Side-chain substitutions in an antibody Fv against a DUF465 protein

The target is a DUF465 domain-containing protein from Ferrovibrio.

Target sequence: MTQTHVSLVNLQSQIHAAQQQEHDLREEREVCDMEFRAMNAHLGRISIRPRDMDDYDAVLRKRERISDEWRLASRKLITLQRRLEAAGLQ

Starting Fv, numbered sequentially along each chain: VH: QVQLQQSGPRLVRPSQTLSLTCAISGDSISSNSAEWSWIRQSPSRGLEWLGRTYYRGEWQNDYAVSVKSRITVNPDTSRNQFTLQLNSVTPEDTALYYCAREEFDDDNGNFHYWGQGTLVTVSS VL: QSALTQPASVSGSPGQSITISCTGTSSEVRRFDYVSWYQQHPDKAPKVLLYDVSKRSSGVSSRFSGSKSGNTASLTISGLQAEDQADYHCSSGGSSIYVVFGGGTKLTVL

Structure prediction before any mutation:
């Protein structure tokens, strides 16, 4: 009983940390989405040059990297939540 | 028990839109631990993931680069189903199409549940 | 074209062990922590055997095991049985917005 109680408290602590990480990455991803939309709007208004495509590629790669990090954090959070649910069915 | 039931036409003419539906039972399309994908299989390319839809506070989509300009995957929460639309098809889109549920956590694996498959032929 | 390379076919006799490889490009090292393996019998949908390199899906025999080294993941089937004759596919996608499958391997049990 004592070890089970300590394990549940530790799991709840991990969930709080994972929630914060998922939230922070979700906000960063939203910023990347705004940068991507701004880049698309800008490119639609100009005569596109090779340097402009380099800038577009950089924004796209950053967006992909942050999205990958967010998926990892989201996956971790969901895993911990399901473990808590399973452990809490007393 | 999660089950995926596919429906849709099996013959599509070139330049038309391929449309398939996957009905879900035993789970909610809005489940935060599930993602809903379309995957196709052909002798020349093997298995090929096309894209997904999933709910994380808002509906999200991810599409394979090879089809991103032509694909849409839409959820229908009222019918608990999701659809594939692939525009401007060519004979190279002829394949066996599957819908699949992706388990989204570290303890359970990836594509655990699959639909029965729909062989779609693109031909004149 | 597949970013994950598998041998087109492998064969073995009942009771033997066989290994199927899945090799990616060096630029995707992180993705090789999230390799999955699927078994597919004729006219059936694929069935997940392993995920995250070596974790067995529920109900999968311990005869199936997985490992990785660098950008190569391996599926090993020990104590080969007739029902193991099938196509085997690797995939990578647990940490990425993109899912990639290998070209598939046909296993023949002699």
């Amino acid at each position: 009983m004592t070890q089970t109680h300590v394990s549940l408290v530790n799991l709840q602590s991990q969930i709080h940390a994972a929630q914060q990480q998922e939230h922070d990455l979700r906000e960063e991803r939203e910023v990347c989405d705004m940068e991507f939309r701004a880049m698309n709007a800008h490119l639609g208004r100009i005569s596109i040059r090779p340097r402009d495509m380099d800038d577009y590629d950089a924004v796209l790669r950053k967006r992909e990297r942050i999205s990958d990090e967010w998926r990892l954090a989201s996956r971790k959070l969901i895993t911990l939540q399901r473990r808590l649910e399973a452990a809490g069915l007393q | 028990q999660v089950q995926l039931q596919q429906s849709g036409p099996r013959l599509v003419r070139p330049s038309q839109t391929l449309s398939l539906t996957c009905a879900i039972s035993g789970d909610s399309i809005s489940s935060n631990s599930a993602e809903w994908s379309w995957i196709r299989q052909s002798p020349s390319r093997g298995l090929e993931w096309l894209g997904r839809t999933y709910y994380r506070g808002e509906w999200q989509n991810d599409y394979a680069v090879s089809v991103k300009s032509r694909i849409t995957v839409n959820p229908d929460t009222s019918r608990n189903q999701f659809t594939l639309q692939l525009n401007s098809v060519t004979p190279e889109d002829t394949a066996l199409y599957y819908c699949a549920r992706e388990e989204f956590d570290d303890d359970n694996g990836n594509f655990h549940y699959w639909g029965q498959g729909t062989l779609v032929t693109v031909s004149s | 074209q597949s970013a994950l390379t598998q041998p087109a076919s492998v064969s073995g006799s009942p009771g033997q062990s066989i290994t199927i490889s899945c090799t990616g490009t060096s630029s995707e090292v992180r993705r090789f922590d999230y390799v999955s393996w699927y078994q597919q019998h004729p006219d059936k949908a694929p069935k997940v055997l392993l995920y995250d390199v070596s974790k067995r899906s529920s109900g999968v025999s311990s005869r199936f095991s997985g490992s990785k080294s660098g950008n190569t993941a391996s599926l090993t089937i020990s104590g080969l049985q007739a029902e193991d004759q099938a196509d085997y596919h690797c995939s990578s996608g647990g940490s990425s917005i993109y899912v990639v499958f290998g070209g598939g391997t046909k296993l023949t049990v002699l």

All structures and binding outcomes described here are computed predictions, and none has been measured.

The first variant carries VL I97L in CDR-L3. The original isoleucine rests against target Ser67 and Arg71 and makes a backbone hydrogen bond to Asp68. After this substitution, the binder is predicted to hold the target more tightly than the starting design does, and it becomes the reference, the design on which further variants are built and judged. Leucine lies against target Glu64, Ser67 and Asp68, while VH Gln60 gains contact with target Trp70. The two side chains are equal in size, so moving the branch point away from the backbone probably improves the fit to this stretch of helix.

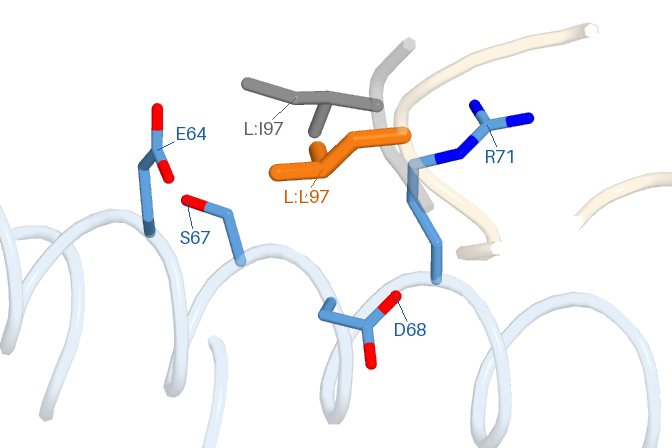
VL I97L beside target Glu64, Ser67, Asp68 and Arg71, with the old side chain gray, the new one orange and target residues blue. These views use one predicted model apiece and draw its polar contacts as dashes; the discussion ignores those that don't recur across predictions.

The next variant is VH Y54W + VL R31M. The tyrosine, in CDR-H2, touches target Trp70 and hydrogen-bonds to Arg71; the arginine, in CDR-L1, forms a salt bridge with target Asp68 and touches Leu72. With both substitutions, predicted affinity falls steeply, and the reference stands. The binder cannot be placed reliably, so there are no new contacts to examine. Tryptophan is bulkier and lacks the hydroxyl, and methionine lacks the charge; either could be responsible.

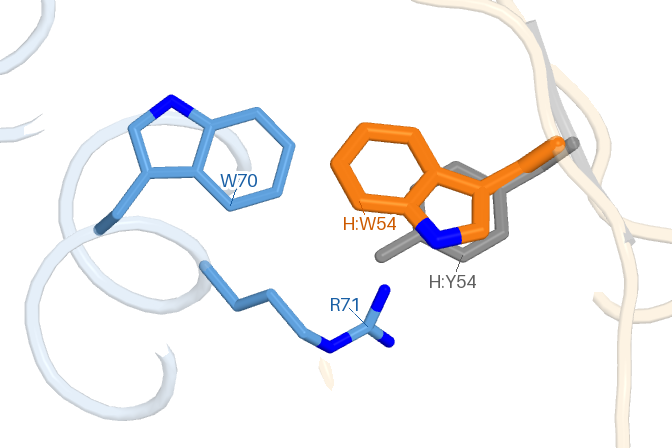
VH Y54W, laid onto the reference pose, beside target Trp70 and Arg71.

VH R56P + VL R31P replaces two arginines: one in CDR-H2 that lies against target Trp70 and Ile78, and the CDR-L1 partner of target Asp68. The pair amounts to a predicted downgrade and is dropped. VH Pro56 touches only target Ile78, and VL Pro31 makes no lasting contact. The binder shifts, with VH Glu35 trading target Arg71 for Arg75 and VH Tyr54 leaving target Trp70. Proline's short reach and constrained backbone may unsettle either loop.

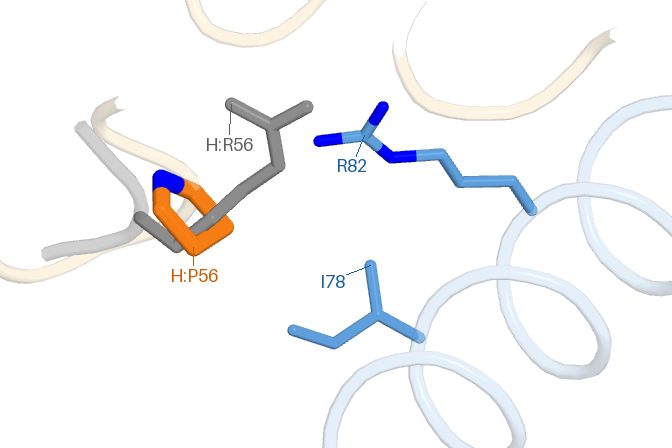
VH R56P near target Ile78 and Arg82, with the reference laid onto the variant's pose.

VH F104E + VL L97E puts a carboxylate in each CDR3. The phenylalanine covers target Arg71, Ser74, Arg75 and Ile78, and the leucine meets target Glu64, Ser67 and Asp68. The modelled binder holds on far more loosely than the reference, which is retained. No dependable binding geometry emerges. Both positions lose nonpolar surface, and VL Glu97 would face two acidic target residues, but these likely costs cannot be separated.

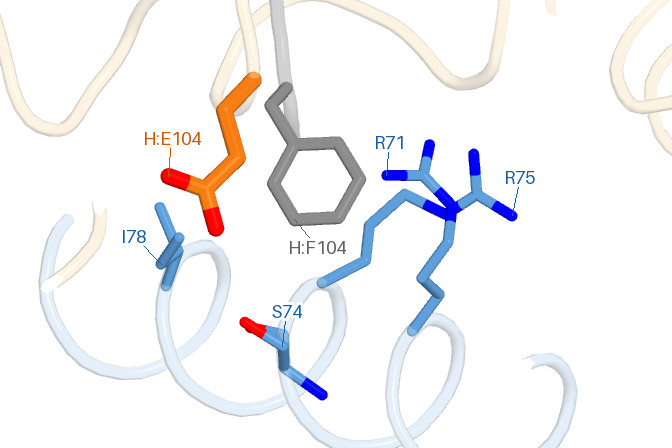
VH F104E, laid onto the reference pose, beside target Arg71, Ser74, Arg75 and Ile78.

VH R56Y changes only the arginine that spans target Trp70 and Ile78. With tyrosine there, computed affinity falls, and the substitution is not kept. The binder adopts a different pose, in which the tyrosine touches target Ile78, Arg82 and Glu85 and hydrogen-bonds to the last of these. A rigid ring seems unable to reproduce the flexible arginine's fit against target Trp70, and the new contacts apparently do not compensate.

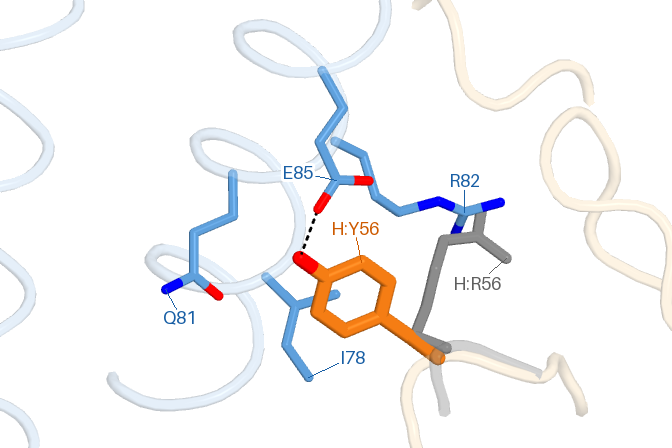
VH R56Y near target Ile78, Gln81, Arg82 and Glu85, with the reference laid onto the variant's pose.

VH R56L + VL S96G alters the same arginine along with a CDR-L3 serine that makes a backbone hydrogen bond to target Arg71. This is a large downgrade in predicted binding, and the reference is unchanged. The model finds no convincing arrangement for the complex. Leucine may be too short to span target Trp70 and Ile78, or glycine may loosen CDR-L3, or both.

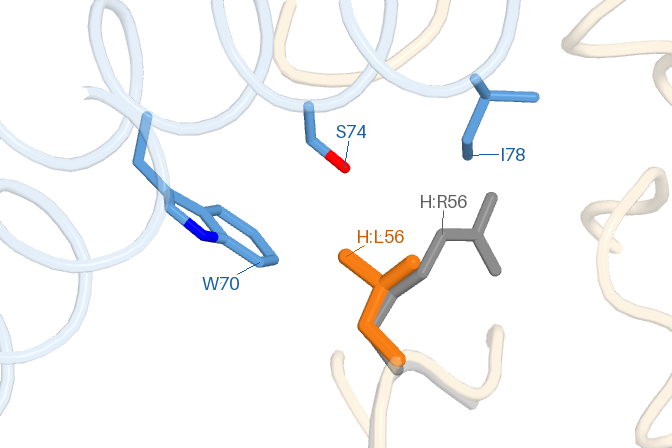
VH R56L, laid onto the reference pose, beside target Trp70, Ser74 and Ile78.

VL L97G removes the side chain that lies against target Glu64, Ser67 and Asp68. The binder is then expected to hold on more loosely, so leucine stays. Glycine makes only a backbone hydrogen bond to target Arg71. CDR-H3 also loses contacts, including the salt bridge from VH Glu103 to target Arg82, which suggests that bulk at VL position 97 helps seat the whole Fv.

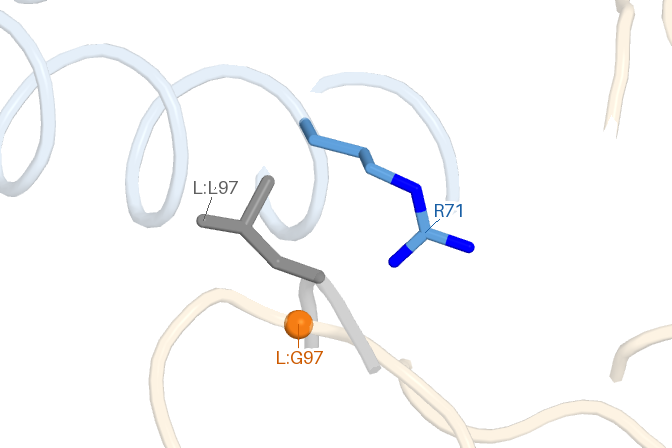
VL L97G near target Arg71, with the reference laid onto the variant's pose.

VH R56Q puts a shorter, neutral polar side chain in place of the arginine on target Trp70 and Ile78. Predicted affinity falls, and arginine is retained. Glutamine hydrogen-bonds to target Arg82 as the binder shifts; VH Glu35 again moves from target Arg71 to Arg75, and VH Tyr54 again leaves target Trp70. The resemblance to the proline variant suggests that VH Arg56 helps fix the binder's position along the helix.

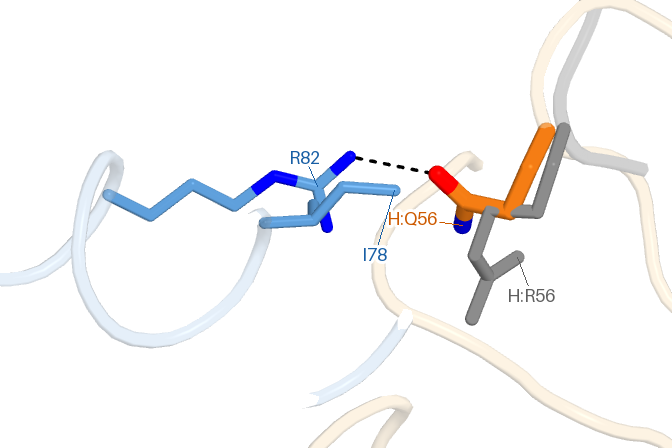
VH R56Q near target Ile78 and Arg82, with the reference laid onto the variant's pose.

VH D107E + VH H112D changes two CDR-H3 residues. The original aspartate forms a salt bridge with target Arg83, while the histidine has no persistent target contact. Think of the pair as a large upgrade to predicted binding; it becomes the new reference. VH Glu107 now lies against target Leu72, and VH Asp112 makes no lasting contact.

The surrounding interface reorganizes. VH Glu35 adds a salt bridge to target Arg75, VH Asn32 meets target Ile78, and VH Asp106 now pairs with target Arg83. In exchange, VH Glu103 releases target Arg82, VH Phe104 leaves target Arg71 and Ser74, and VH Arg56 approaches the like-charged target Arg75. A longer side chain and an extra negative charge may settle the loop better against this arginine-rich surface, but neither substitution can be credited alone.

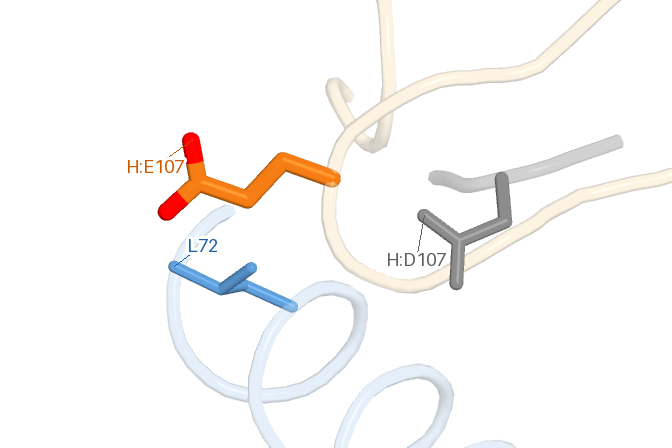
VH D107E near target Leu72, with the earlier binder laid onto the variant's pose.

VH Y54F removes the hydroxyl from the tyrosine that touches target Trp70 and hydrogen-bonds to Arg71. The binder is predicted to hold on more loosely than the new reference, which keeps its tyrosine. Phenylalanine rests against target Arg71 without that bond and no longer touches Trp70. VH Glu35 loses its salt bridge to target Arg71, although VH Lys68 gains one to target Glu64. The hydroxyl probably helps position target Arg71 among its polar partners.

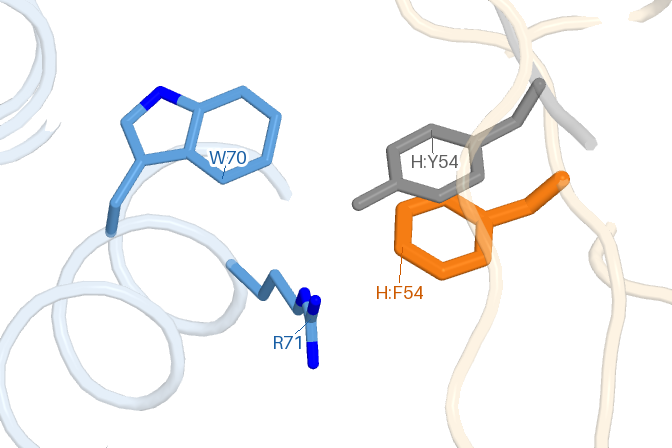
VH Y54F beside target Trp70 and Arg71.

In VH R56P + VH D106L, the arginine being replaced touches target Trp70 and Ile78 and, in this reference, hydrogen-bonds to Ser74. The CDR-H3 aspartate meets target Thr79, with a backbone hydrogen bond, and forms a salt bridge with Arg83. Computed affinity falls sharply, and the pair is discarded. The binder has no well-defined placement. Losing a charge pair plausibly compounds the loss of the arginine.

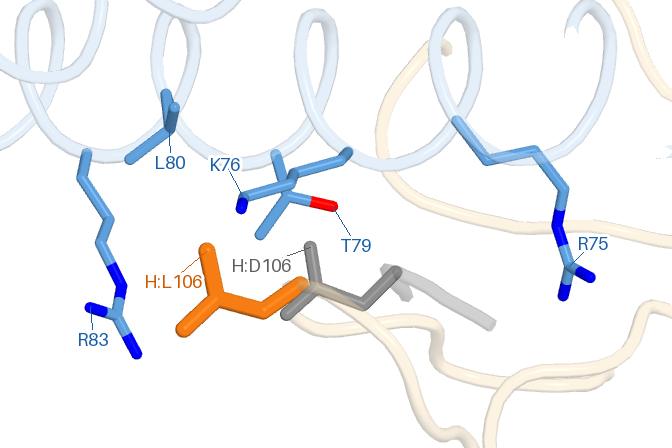
VH D106L near target Arg75, Lys76, Thr79, Leu80 and Arg83.

VH Y54F + VH R56Y replaces two CDR-H2 residues that both touch target Trp70 and that hydrogen-bond to target Arg71 and Ser74, respectively. The combination is a large predicted downgrade and is not adopted. In a shifted pose, both rings meet target Ile78, and VH Tyr56 also touches target Gln81 and hydrogen-bonds to Glu85. VH Gln60 loses its bond to target Arg29. Each substitution is unfavorable singly, and together they appear to draw the loop away from target Trp70.

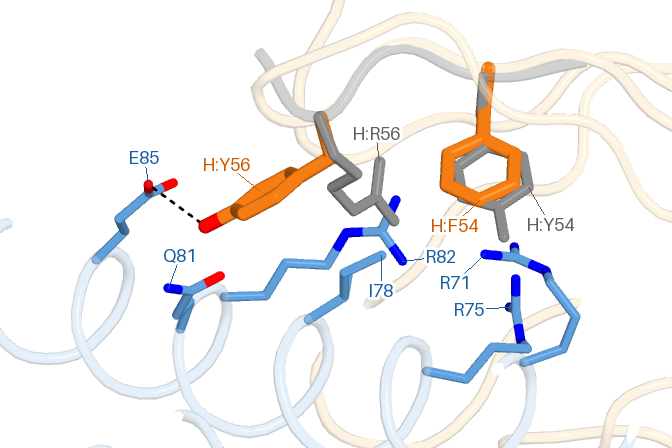
VH Y54F + VH R56Y near target Arg71, Ile78, Gln81 and Glu85, with the reference laid onto the variant's pose.

VH Q60W + VH F104E affects CDR-H2 and CDR-H3. The glutamine hydrogen-bonds to target Arg29 and touches Trp70; the phenylalanine now rests on target Arg75 and Ile78, with a backbone hydrogen bond to Arg82. The modelled binder holds on much more loosely, and the reference stands. No trustworthy complex is obtained. Both variants containing VH F104E fare badly, hinting that nonpolar contact matters more here than added charge, though neither isolates it.

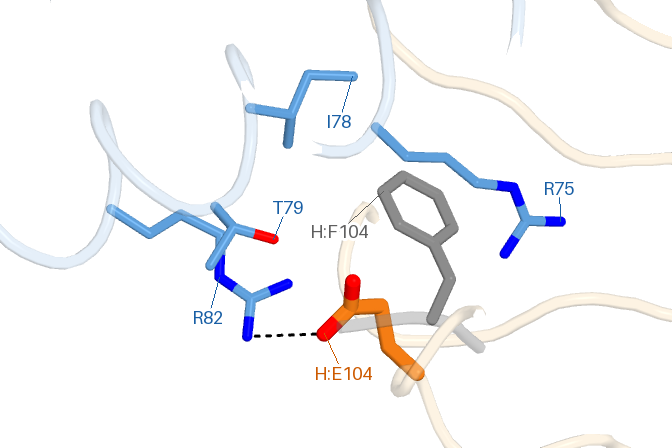
VH F104E near target Arg75, Ile78, Thr79 and Arg82.

VH Y54T puts a small hydroxyl-bearing residue in place of the tyrosine that engages target Trp70 and Arg71. Predicted affinity falls a long way, and tyrosine stays. The model cannot settle on a bound position. Threonine is probably too short to reach either partner. Since phenylalanine costs less, the ring appears to contribute in its own right, besides holding the hydroxyl in place.

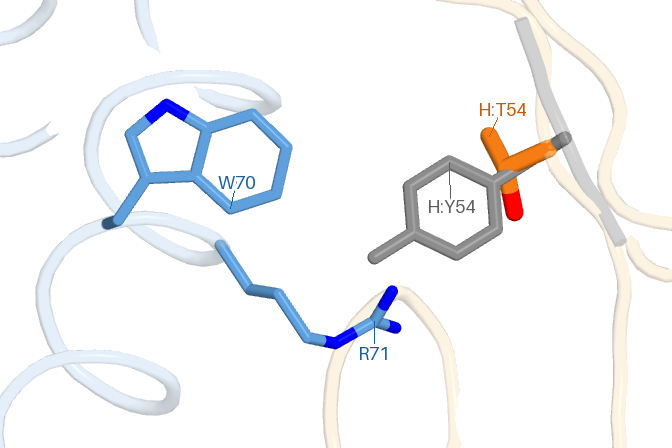
VH Y54T, laid onto the reference pose, beside target Trp70 and Arg71.

VH E35A + VH N108T changes the CDR-H1 glutamate that forms salt bridges with target Arg71 and Arg75, and a CDR-H3 asparagine with a backbone hydrogen bond to target Arg75. The result is a severe downgrade in predicted binding, and neither substitution is kept. The binding mode is unresolved. Alanine cannot pair with either arginine, and the branched threonine may also alter the loop backbone.

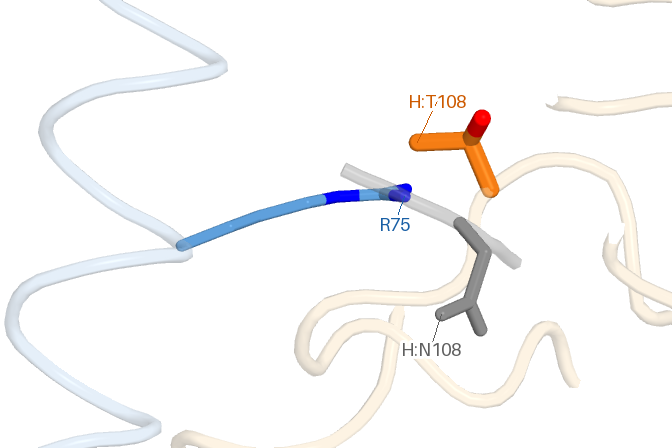
VH N108T, laid onto the reference pose, beside target Arg75.

VH E35Q turns that same partner of target Arg71 and Arg75 into an amide. The binder is expected to hold on far more loosely, so glutamate remains. Again no reliable pose is found. Because glutamine preserves size and can still hydrogen-bond, the negative charge is most likely what this position supplies.

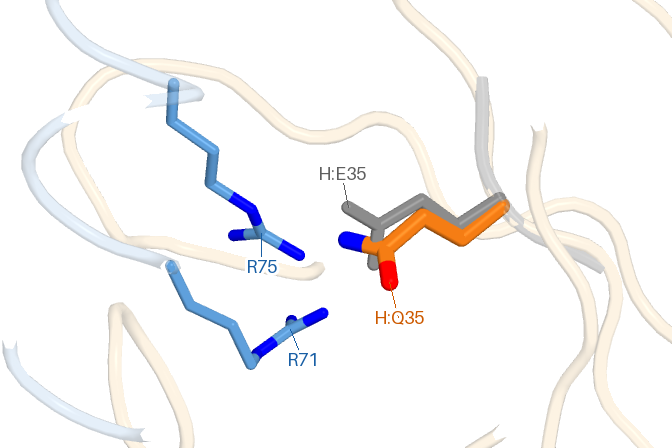
VH E35Q, laid onto the reference pose, beside target Arg71 and Arg75.

VL S96D introduces an acid at the serine that makes a backbone hydrogen bond to target Arg71. Computed affinity falls markedly, and the reference is retained. The aspartate finds no stable target partner. Despite some new contacts elsewhere, VH Tyr54 leaves target Trp70 and VH Asp106 releases target Thr79 and Arg83. Repulsion from target Glu64 and Asp68, which lie beside CDR-L3, is possible, but the contacts do not establish a cause.

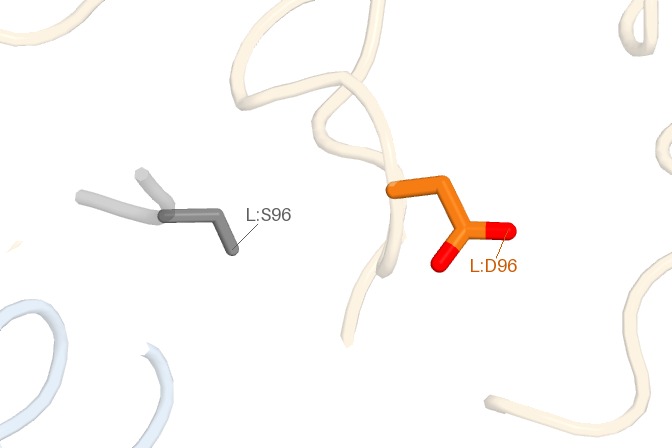
VL S96D, with the reference laid onto the variant's pose and no target residue near enough to draw.

VH S33Y + VH N108W enlarges a CDR-H1 serine that grazes target Ile78 and Arg82, and the asparagine with a backbone bond to target Arg75. This counts as a predicted downgrade, and the reference stays. VH Tyr33 rests against target Ile78 and Arg82 and hydrogen-bonds to Glu85, but VH Trp108 only brushes target Arg75. The VH Asp106 salt bridge to target Arg83 and the VL Ser95 contacts with target Arg71 and Leu72 disappear. The losses seem to outweigh the gains, though each substitution's share is unknown.

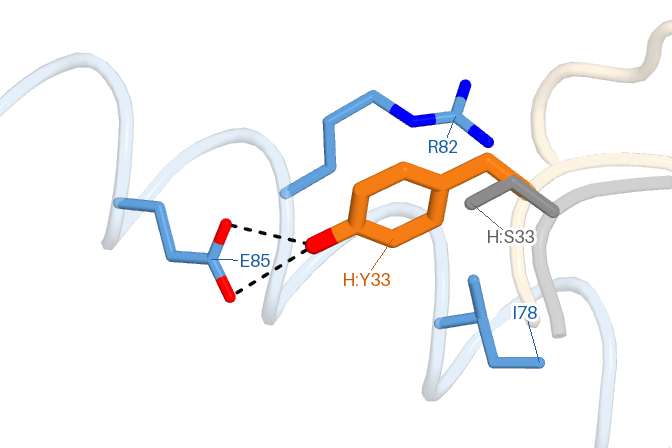
VH S33Y beside target Ile78, Arg82 and Glu85.

The best design overall carries VL I97L + VH D107E + VH H112D. It is predicted to bind far better than the starting Fv, and its interface is modelled with confidence.

Final Fv: VH: QVQLQQSGPRLVRPSQTLSLTCAISGDSISSNSAEWSWIRQSPSRGLEWLGRTYYRGEWQNDYAVSVKSRITVNPDTSRNQFTLQLNSVTPEDTALYYCAREEFDDENGNFDYWGQGTLVTVSS VL: QSALTQPASVSGSPGQSITISCTGTSSEVRRFDYVSWYQQHPDKAPKVLLYDVSKRSSGVSSRFSGSKSGNTASLTISGLQAEDQADYHCSSGGSSLYVVFGGGTKLTVL

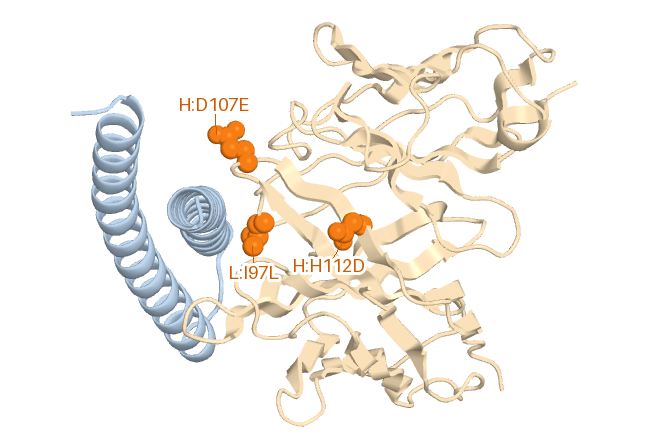
The final complex, with the target pale blue, the binder pale orange and side chains that differ from the start as orange spheres.

Against this target, the predictions favor well-placed acids facing a row of helical arginines. VH Glu35 pairs with target Arg71 and Arg75, supported by VH Asp62 and VH Glu102, respectively, while VH Asp105 and VH Asp106 meet target Arg83. VH Glu107 and VH Asp112 are favored as a pair.

They also favor particular shapes around these charges: a ring with a hydroxyl at VH position 54 for target Trp70 and Arg71, a long arginine at VH position 56 across target Trp70 and Ile78, and leucine at VL position 97 against target Glu64 and Ser67. Keeping VH Phe104 and VH Gln60 also looks prudent, although that evidence comes from paired substitutions. The changes to avoid are neutralizing VH Glu35, replacing VH Tyr54 or VH Arg56, removing the side chain of VL Leu97, and placing an acid at VL position 96, where even a nearby target arginine does not make negative charge useful.